Shaping an antibody Fv against YoeB

How does an antibody grip a surface where acidic side chains lie among hydrophobic ones? This site on the putative mRNA interferase YoeB from Rhodanobacteraceae mixes both across its strands and loops. Covering a hydrophobic patch is generally favorable, but stripping water from the carboxylate next to it is costly unless a new partner takes the water's place.

Target sequence: MARSVKFTDEAWKDYQDWAEDKKTLKKINSLIKDAQRTPNEGLGNPHELSGDLAGFWSRSINKKDRLVYAFDDLCIDVVSCKFHYGDH

Starting design: VH: EVQLVQSGAEVKKPGASVKVSCKASGYTFTYQRIHWVRQAPGQGLEWIGYIYPYDGKTTYRRKFQGRVTMTADTSTSTVYMELSSLRSEDTAVYYCARAGPPSLLGKPLGYWGQGTLVTVSS VL: DVQVTQSPSSLSASVGDRVTITCRSSQSVPEVFGYSLLSWYLHKPGKAPQLLIYEASSRLSGVPDRFSGSGSGTDFTLTISSLQPEDFATYYCQQRDGDTYTFGQGTKVEIK

Folding the sequences together gives this model.
């Protein structure tokens, strides 16, 4: 059974901002689907962030935009899915 | 359900060492850091450090650097905290703790063990 | 090293009182996505600490709405709008700075 997906209010707003960019939205969806099965390995060069974001993971959407999330056994919690200053 | 179950109370003499265990259940042990926090009688909470079972890496508060060692045994889902060169001021209740829920920024400590009283007396 | 100081160190209050506790950090508390990495805990003797507030102002699920947090930068406040019998406890703020967690010294709320 794959993990459920939750979005924070900010992450959902990011996701909706991509509505007119089908290529990027498709990439985000594939990263989320892969993270649901293997949250710490796979597509998009997953790695754990450091410093104030330690405990959150990052996958590359494109050159500058990142999928930032936390996970447990039941859920992937998406906290960002677009570039934000200080999340690289 | 997430549970952290700690070993029983200890009585030690100054200069000795103590090793407290924290057995985790209800989640994948390698996904979360385990923190240690203590409270001496009449004092506040004091963060000691954490270990990340994923890779075994540790971070300790400067005050404890050199006296504290944390280890993780993934086969038993257990973390150990060893504090050496004990002094009377190390008398405290020692808690293990884990962040939760996972999406919370700052990774605040939402899950706690029951505490282990360590008494250091001459 | 970051220093976190709570005020007052203790207070006496009655059921129904409004209680305000302050937390001051020696350095600006880190912000991520606009949220300060500051949390509030409740601690009663013989029990483990209990998380109440995270991200300075967000209540953990199940925490009564009489608890509220506010603040930014170096100054933060926990308010209990109408103190209940179960609220007599010691309260701690806790800041994160990179990998390090720092608790305030605590504020003991006692029955008058």
């Amino acid at each position: 059974m794959a993990r459920s997906v939750k979005f924070t209010d900010e992450a959902w707003k990011d996701y909706q901002d991509w509505a007119e960019d089908k290529k990027t939205l498709k990439k985000i969806n594939s990263l989320i689907k892969d993270a649901q099965r293997t949250p710490n390995e796979g597509l998009g060069n997953p790695h754990e962030l450091s410093g104030d974001l330690a405990g959150f993971w990052s996958r590359s959407i494109n050159k500058k935009d990142r999928l930032v999330y936390a996970f447990d056994d039941l859920c992937i919690d998406v906290v960002s899915c677009k570039f934000h200053y200080g999340d690289h | 359900e997430v549970q952290l179950v700690q070993s029983g109370a200890e009585v030690k003499k100054p200069g000795a060492s103590v090793k407290v265990s924290c057995k985790a259940s209800g989640y994948t042990f390698t996904y979360q850091r385990i923190h240690w926090v203590r409270q001496a009688p009449g004092q506040g909470l004091e963060w000691i450090g954490y270990i990340y079972p994923y890779d075994g890496k540790t971070t300790y508060r400067r005050k404890f650097q050199g006296r504290v060692t944390m280890t993780a045994d993934t086969s038993t889902s257990t973390v150990y905290m060893e504090l050496s060169s004990l002094r009377s001021e190390d008398t405290a209740v020692y808690y293990c703790a884990r962040a939760g829920p996972p999406s919370l920024l700052g990774k605040p400590l939402g899950y706690w063990g029951q505490g282990t009283l360590v008494t250091v007396s001459s | 090293d970051v220093q976190v100081t709570q005020s007052p160190s203790s207070l006496s209050a009655s059921v129904g009182d409004r209680v305000t506790i302050t937390c001051r950090s020696s350095q600006s508390v880190p912000e991520v996505f606009g949220y300060s990495l500051l949390s509030w805990y409740l601690h009663k003797p013989g029990k483990a600490p209990q998380l109440l507030i995270y991200e300075a102002s967000s209540r953990l699920s199940g925490v009564p709405d009489r608890f509220s947090g506010s603040g930014s930068g170096t100054d933060f406040t926990l308010t209990i709008s109408s103190l209940q019998p179960e609220d007599f406890a010691t309260y701690y703020c806790q800041q994160r700075d990179g990998d390090t967690y720092t608790f305030g010294q605590g504020t003991k709320v006692e029955i008058k």

Every structure and binding outcome here is a prediction model's plausible guess, and none has been measured. H: and L: mark the antibody's heavy and light chains, and target residues have no prefix. Numbering is sequential along each chain.

1. Does the mutant combining H:Arg33 to Ala, H:Leu105 to Thr and L:Val32 to Trp hold the target more tightly? Seemingly not; its predicted grip is far looser than that of the starting design, which remains the current lead. Originally, H:Arg33 forms a salt bridge with Glu48, H:Leu105 rests against Phe56, and L:Val32 meets Leu53. Alanine cannot keep that bridge, but the mutant has no reliable placement, and no single replacement can be blamed.

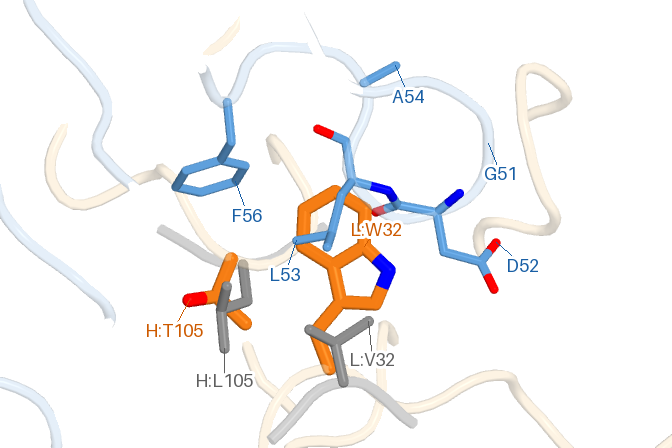
L:Val32 to Trp and H:Leu105 to Thr are overlaid on the earlier pose near Leu53 and Phe56, with old side chains gray, new ones orange and target residues blue. These views use one predicted model apiece and draw its polar contacts as dashes; some don't hold up in repeat predictions, and the text doesn't count them.

2. Do H:Thr28 to Ala, H:Tyr31 to Lys and H:Tyr54 to Val bring about stronger binding? No, predicted binding weakens greatly. In the current lead, H:Thr28 hydrogen-bonds to Asp73, while H:Tyr31 bonds to Arg3 and lies against Phe71, Asp72 and Asp73. H:Tyr54 only grazes Asn40 and Trp57. Stripping away these rings and hydroxyls may undo the patch, though the mutant's position is too uncertain to tell.

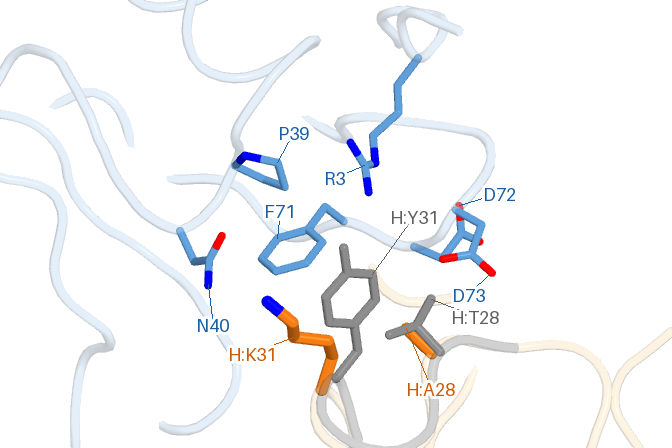
H:Tyr31 to Lys and H:Thr28 to Ala appear with Arg3, Phe71 and Asp73.

3. Which way does binding move with H:Tyr31 to Leu, L:Leu37 to Arg and L:Gly98 to His? Sharply downward, the model predicts. H:Leu31 keeps only Phe71 of the tyrosine's partners. Both light-chain positions still engage Asp52, L:Arg37 by bonding to its backbone and L:His98 by a hydrogen bond while also touching Gly51. But the antibody shifts, separating H:Tyr52 from Glu48 and H:Ser103 from Asp77, which may outweigh the new contacts.

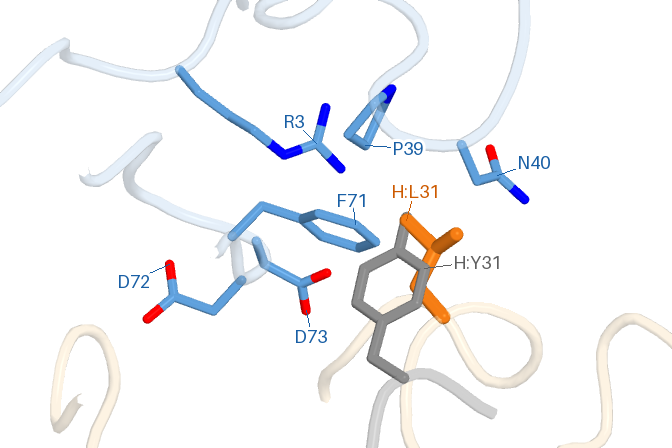
H:Tyr31 to Leu is shown with Arg3, Phe71, Asp72 and Asp73.

4. Do H:Thr28 to Tyr, L:Leu37 to Asn and L:Arg96 to Tyr make the antibody bind better? No, it is expected to bind far worse. The original residues supply hydrogen bonding to Asp73, packing against Asp52 and a bond to the Gly51 backbone, respectively. Disturbing both target loops together may be too much, but no trustworthy arrangement emerges to show what fails.

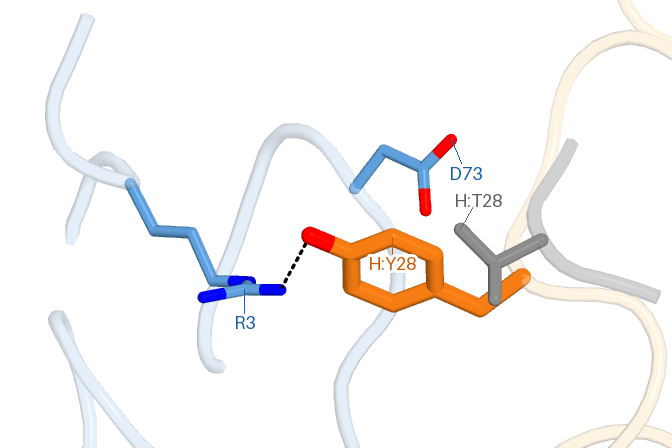
H:Thr28 to Tyr is drawn beside Arg3 and Asp73.

5. Can L:Gly98 to His alone be regarded as beneficial? No, it is computed to be about neutral, and it is not kept. The backbone hydrogen bond from this position to Asp52 survives, and histidine adds contact with Gly51. A bond made by the main chain can plausibly tolerate some changes of side chain.

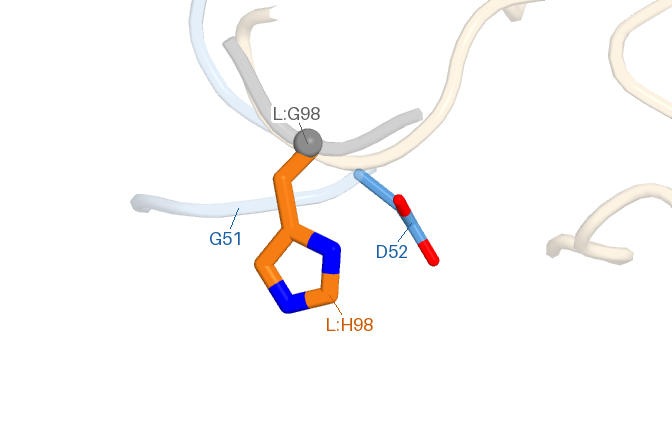
L:Gly98 to His appears with Gly51 and Asp52.

6. Would L:Tyr35 to Arg disrupt binding? No, it enhances predicted binding, and this mutant becomes the current lead. Tyrosine merely brushes Glu10 and arginine finds no lasting partner, so direct contacts do not explain the gain. Longer-range attraction to the acidic surface is one possibility.

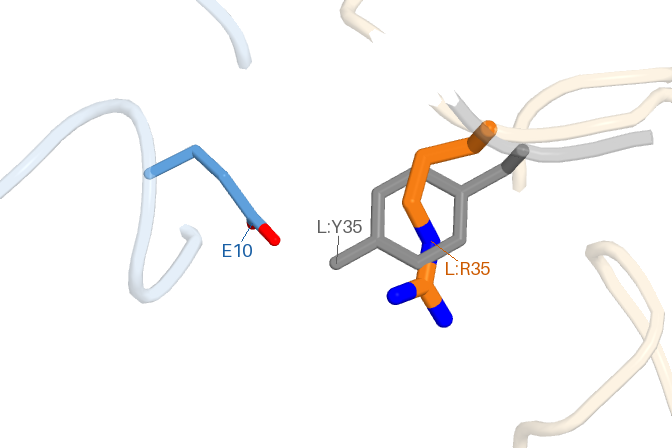
L:Tyr35 to Arg is shown with Glu10.

7. Does the H:Ser103 to Thr mutant hold on more tightly? Seemingly not; its modelled grip loosens. Serine sits against Asp77, and threonine keeps that contact, adds a hydrogen bond to it and reaches Ala70. These contacts leave the loss unexplained, a reminder that a busier interface need not be a better one.

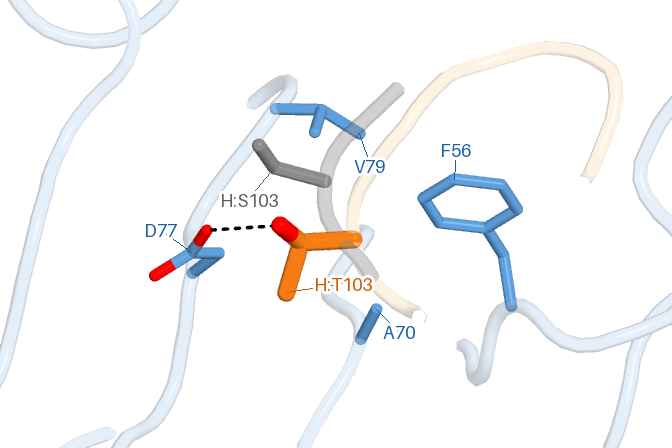
H:Ser103 to Thr is drawn among Phe56, Ala70, Asp77 and Val79.

8. Do H:Tyr31 to Phe, L:Arg35 to Lys and L:Gly98 to Asp bring about stronger binding? No; predicted binding roughly matches the current lead, which stays. H:Phe31 gives up Arg3 and Asp73 but still lies against Phe71 and Asp72, suggesting that the ring matters more than its hydroxyl. L:Lys35 remains positive and unpartnered. L:Asp98 preserves the backbone bond to Asp52 while bringing a like charge close. Opposing effects could be cancelling.

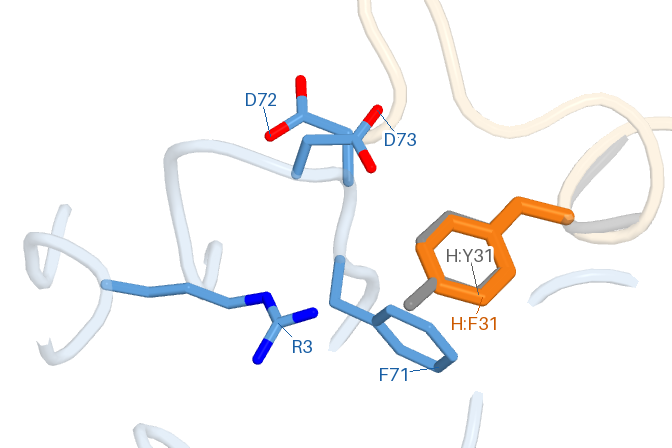
H:Tyr31 to Phe appears with Arg3, Phe71, Asp72 and Asp73.

9. Which way does binding move with L:Pro30 to Arg, L:Val32 to Ala and L:Asp99 to Tyr? Upward: computed binding improves, and all three enter the current lead. Where proline simply touches Asp52, L:Arg30 adds a salt bridge. L:Ala32 still meets Leu53. L:Asp99 hardly reaches the target, whereas L:Tyr99 lies along Ser50, Gly51 and Ala54 and bonds to the Gly51 backbone. Better charge matching and fuller coverage of this loop probably outweigh a lost hydrogen bond between H:Tyr52 and Glu48, though the credit cannot be divided.

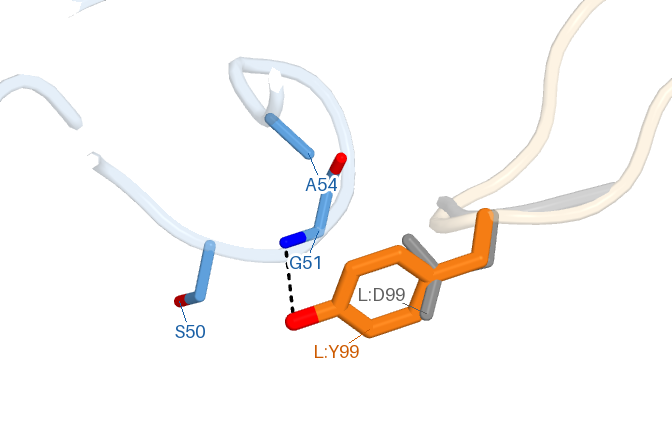
L:Asp99 to Tyr is shown with Ser50, Gly51 and Ala54.

10. Do H:Leu104 to Tyr, L:Arg96 to His and L:Gly98 to Tyr make the antibody bind better? No, it binds far worse in the model and adopts a different pose. H:Tyr104 presses against Leu53 and Phe56, where leucine only skims Phe56. However, L:His96 loses arginine's bonds to the Gly51 and Ala54 backbone, and L:Tyr98 trades the bond to Asp52 for glancing contact with Thr8 and Glu10. Those lost bonds may help align the light chain.

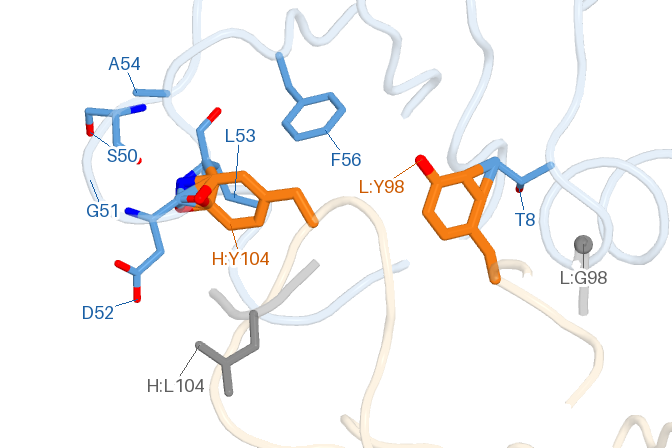
H:Leu104 to Tyr and L:Gly98 to Tyr appear with Thr8, Asp52, Leu53 and Phe56, with the earlier antibody overlaid on the mutant's pose.

11. Can H:Tyr31 to Asp be regarded as beneficial? No, it is predicted to be highly detrimental. Of tyrosine's partners only Phe71 remains, and the antibody shifts, breaking light-chain contacts with Leu53 and Val68. The likely trouble is twofold: the broad ring is gone, and a negative charge arrives near Asp72 and Asp73.

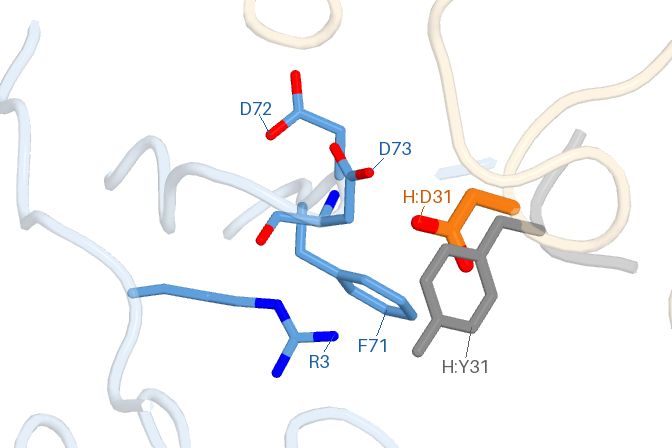
H:Tyr31 to Asp is drawn with Arg3, Phe71, Asp72 and Asp73.

12. Would H:Tyr31 to Asp, joined by H:Leu105 to Lys and L:Ser58 to Asn, disrupt binding? Yes, modelled binding is badly disrupted. In a shifted pose, H:Asp31 leaves tyrosine's patch for a salt bridge with the target's Arg37. H:Lys105 lacks leucine's contact with Phe56, and neither L:Ser58 nor its replacement has a stable partner. Since H:Asp31 is so damaging alone, this says little about the other two.

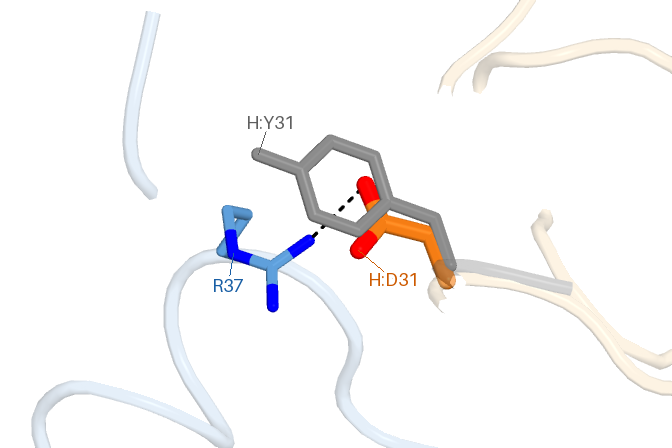
H:Tyr31 to Asp appears with the target's Arg37, with the earlier antibody overlaid on the mutant's pose.

13. Does the H:Leu105 to Glu mutant hold on more tightly? Seemingly not; its predicted grip slackens greatly. Glutamate touches Phe56 as leucine does, but L:Ala32 loses Leu53, and L:Phe33 exchanges Val68 and His84 for Val79. A carboxylate probably sits poorly on this hydrophobic patch with Asp77 nearby.

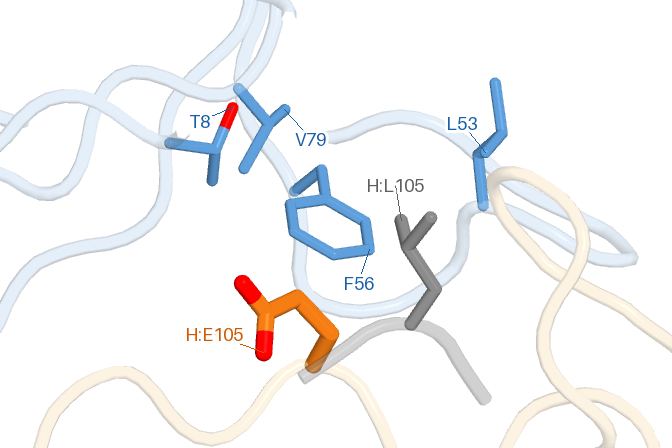
H:Leu105 to Glu is shown among Thr8, Leu53, Phe56 and Val79.

14. Does L:Phe33 to Ile bring about stronger binding? No, computed binding is much weaker. Phenylalanine spans Leu53, Val68, Ser80, His84 and Asp87, while isoleucine reaches only Leu53 and Val79. Both are hydrophobic, so the ring's size and flat shape appear to matter.

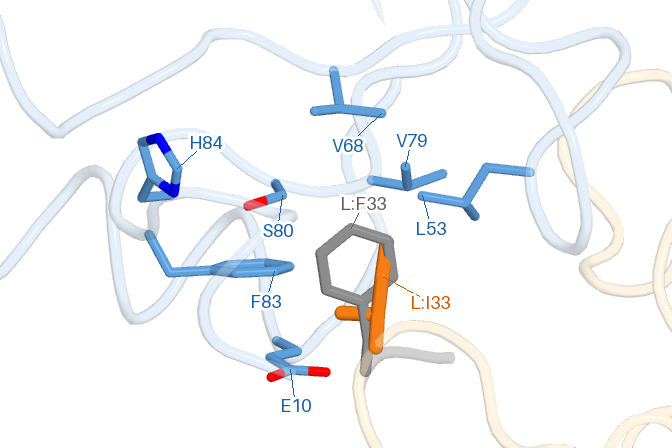
L:Phe33 to Ile is drawn with Leu53, Val68, Val79, Ser80 and His84.

15. Which way does binding move with H:Leu105 to Lys, H:Lys107 to Arg and L:Arg35 to Tyr? Upward: predicted binding improves, making this the current lead. H:Lys105 keeps the Phe56 contact, reaches Val79 and forms a salt bridge with Asp77. Lysine plausibly suits this spot because its hydrocarbon stem can cover hydrophobic residues while its tip meets the acid. H:Arg107 still touches Gly55 but gives up Phe56 and the bond to the Gly55 backbone, and the restored L:Tyr35 just brushes Thr8. Elsewhere, H:Tyr54 settles against Asn40 and Trp57. The gain belongs to the three replacements together.

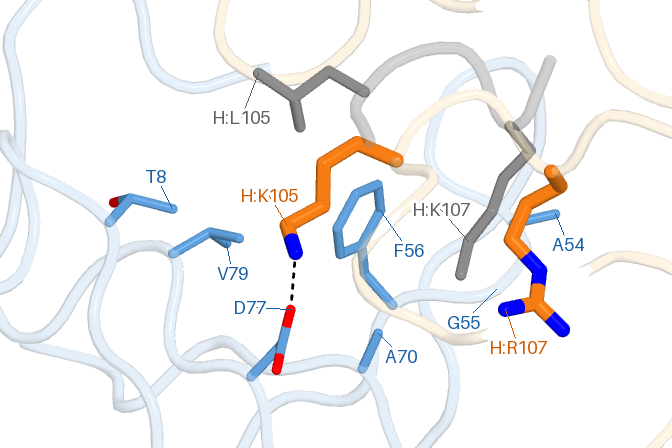
H:Leu105 to Lys and H:Lys107 to Arg appear with Gly55, Phe56, Asp77 and Val79.

16. Does H:Tyr31 to Leu alone make the antibody bind better? No, it is expected to bind worse. Leucine touches Asn40 and Phe71 but forfeits the Arg3 hydrogen bond and contacts with Pro39, Asp72 and Asp73. H:Tyr54 also loses its packing against Asn40 and Trp57. A branched aliphatic side chain seems unable to stand in for the ring.

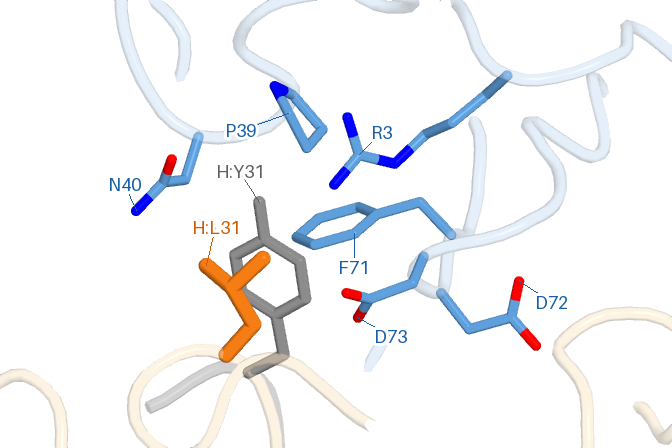
H:Tyr31 to Leu is shown with Arg3, Pro39, Asn40 and Phe71.

17. Can H:Ser103 to Thr, L:Arg30 to Tyr and L:Gly98 to Tyr be regarded as beneficial? No, together they are predicted to be severely detrimental. In the current lead, H:Ser103 grazes Asp77, while Asp52 receives a salt bridge from L:Arg30 and a backbone hydrogen bond from L:Gly98. Tyrosines would remove that bridge and might crowd the loop, but without a dependable pose this remains conjecture.

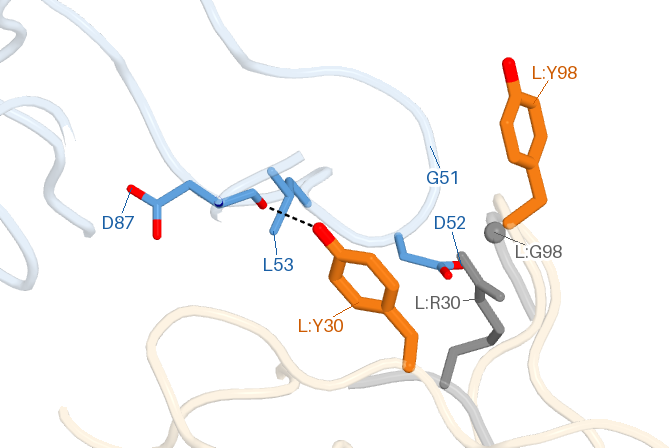
L:Gly98 to Tyr and L:Arg30 to Tyr are drawn with Gly51, Asp52, Leu53 and Asp87.

The best design overall is mutant 15, predicted to bind far better than the start, with a confidently modelled interface. It carries L:Pro30 to Arg, L:Val32 to Ala, L:Asp99 to Tyr, H:Leu105 to Lys and H:Lys107 to Arg.

Final design: VH: EVQLVQSGAEVKKPGASVKVSCKASGYTFTYQRIHWVRQAPGQGLEWIGYIYPYDGKTTYRRKFQGRVTMTADTSTSTVYMELSSLRSEDTAVYYCARAGPPSLKGRPLGYWGQGTLVTVSS VL: DVQVTQSPSSLSASVGDRVTITCRSSQSVREAFGYSLLSWYLHKPGKAPQLLIYEASSRLSGVPDRFSGSGSGTDFTLTISSLQPEDFATYYCQQRDGYTYTFGQGTKVEIK

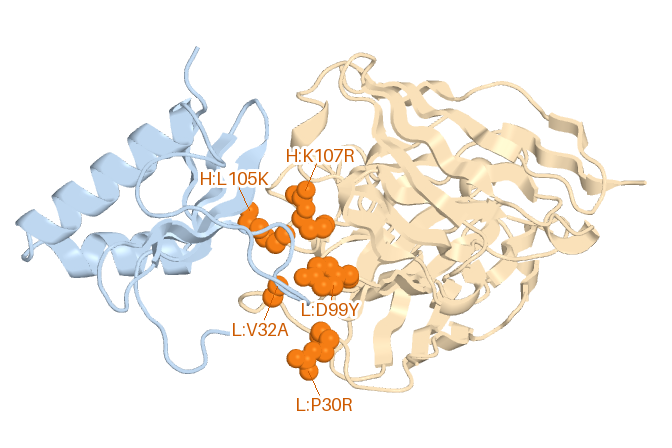
The whole final complex shows the target in pale blue and the antibody in pale orange, with side chains that differ from the start as orange spheres.

What does this target want from a binder? The predictions favor two aromatic anchors, both supported by single replacements: H:Tyr31 against Phe71 and Asp72, where phenylalanine may also serve, and L:Phe33 against Leu53, Phe56, Val68 and Val79. On the evidence of combined replacements, they also favor positive side chains that reach the acids, L:Arg30 to meet Asp52 and H:Lys105 to meet Asp77, along with L:Tyr99 across the loop around Gly51.

The polar contacts of H:Thr28 with Asp73, H:Arg33 with Glu48, and L:Arg96 and the L:Gly98 backbone with that same loop look worth preserving, although they are only ever lost alongside other changes. The predictions argue against acids in place of H:Tyr31 or H:Lys105, aliphatic substitutes for either anchor, threonine in place of H:Ser103 and, less certainly, tyrosine in place of L:Gly98.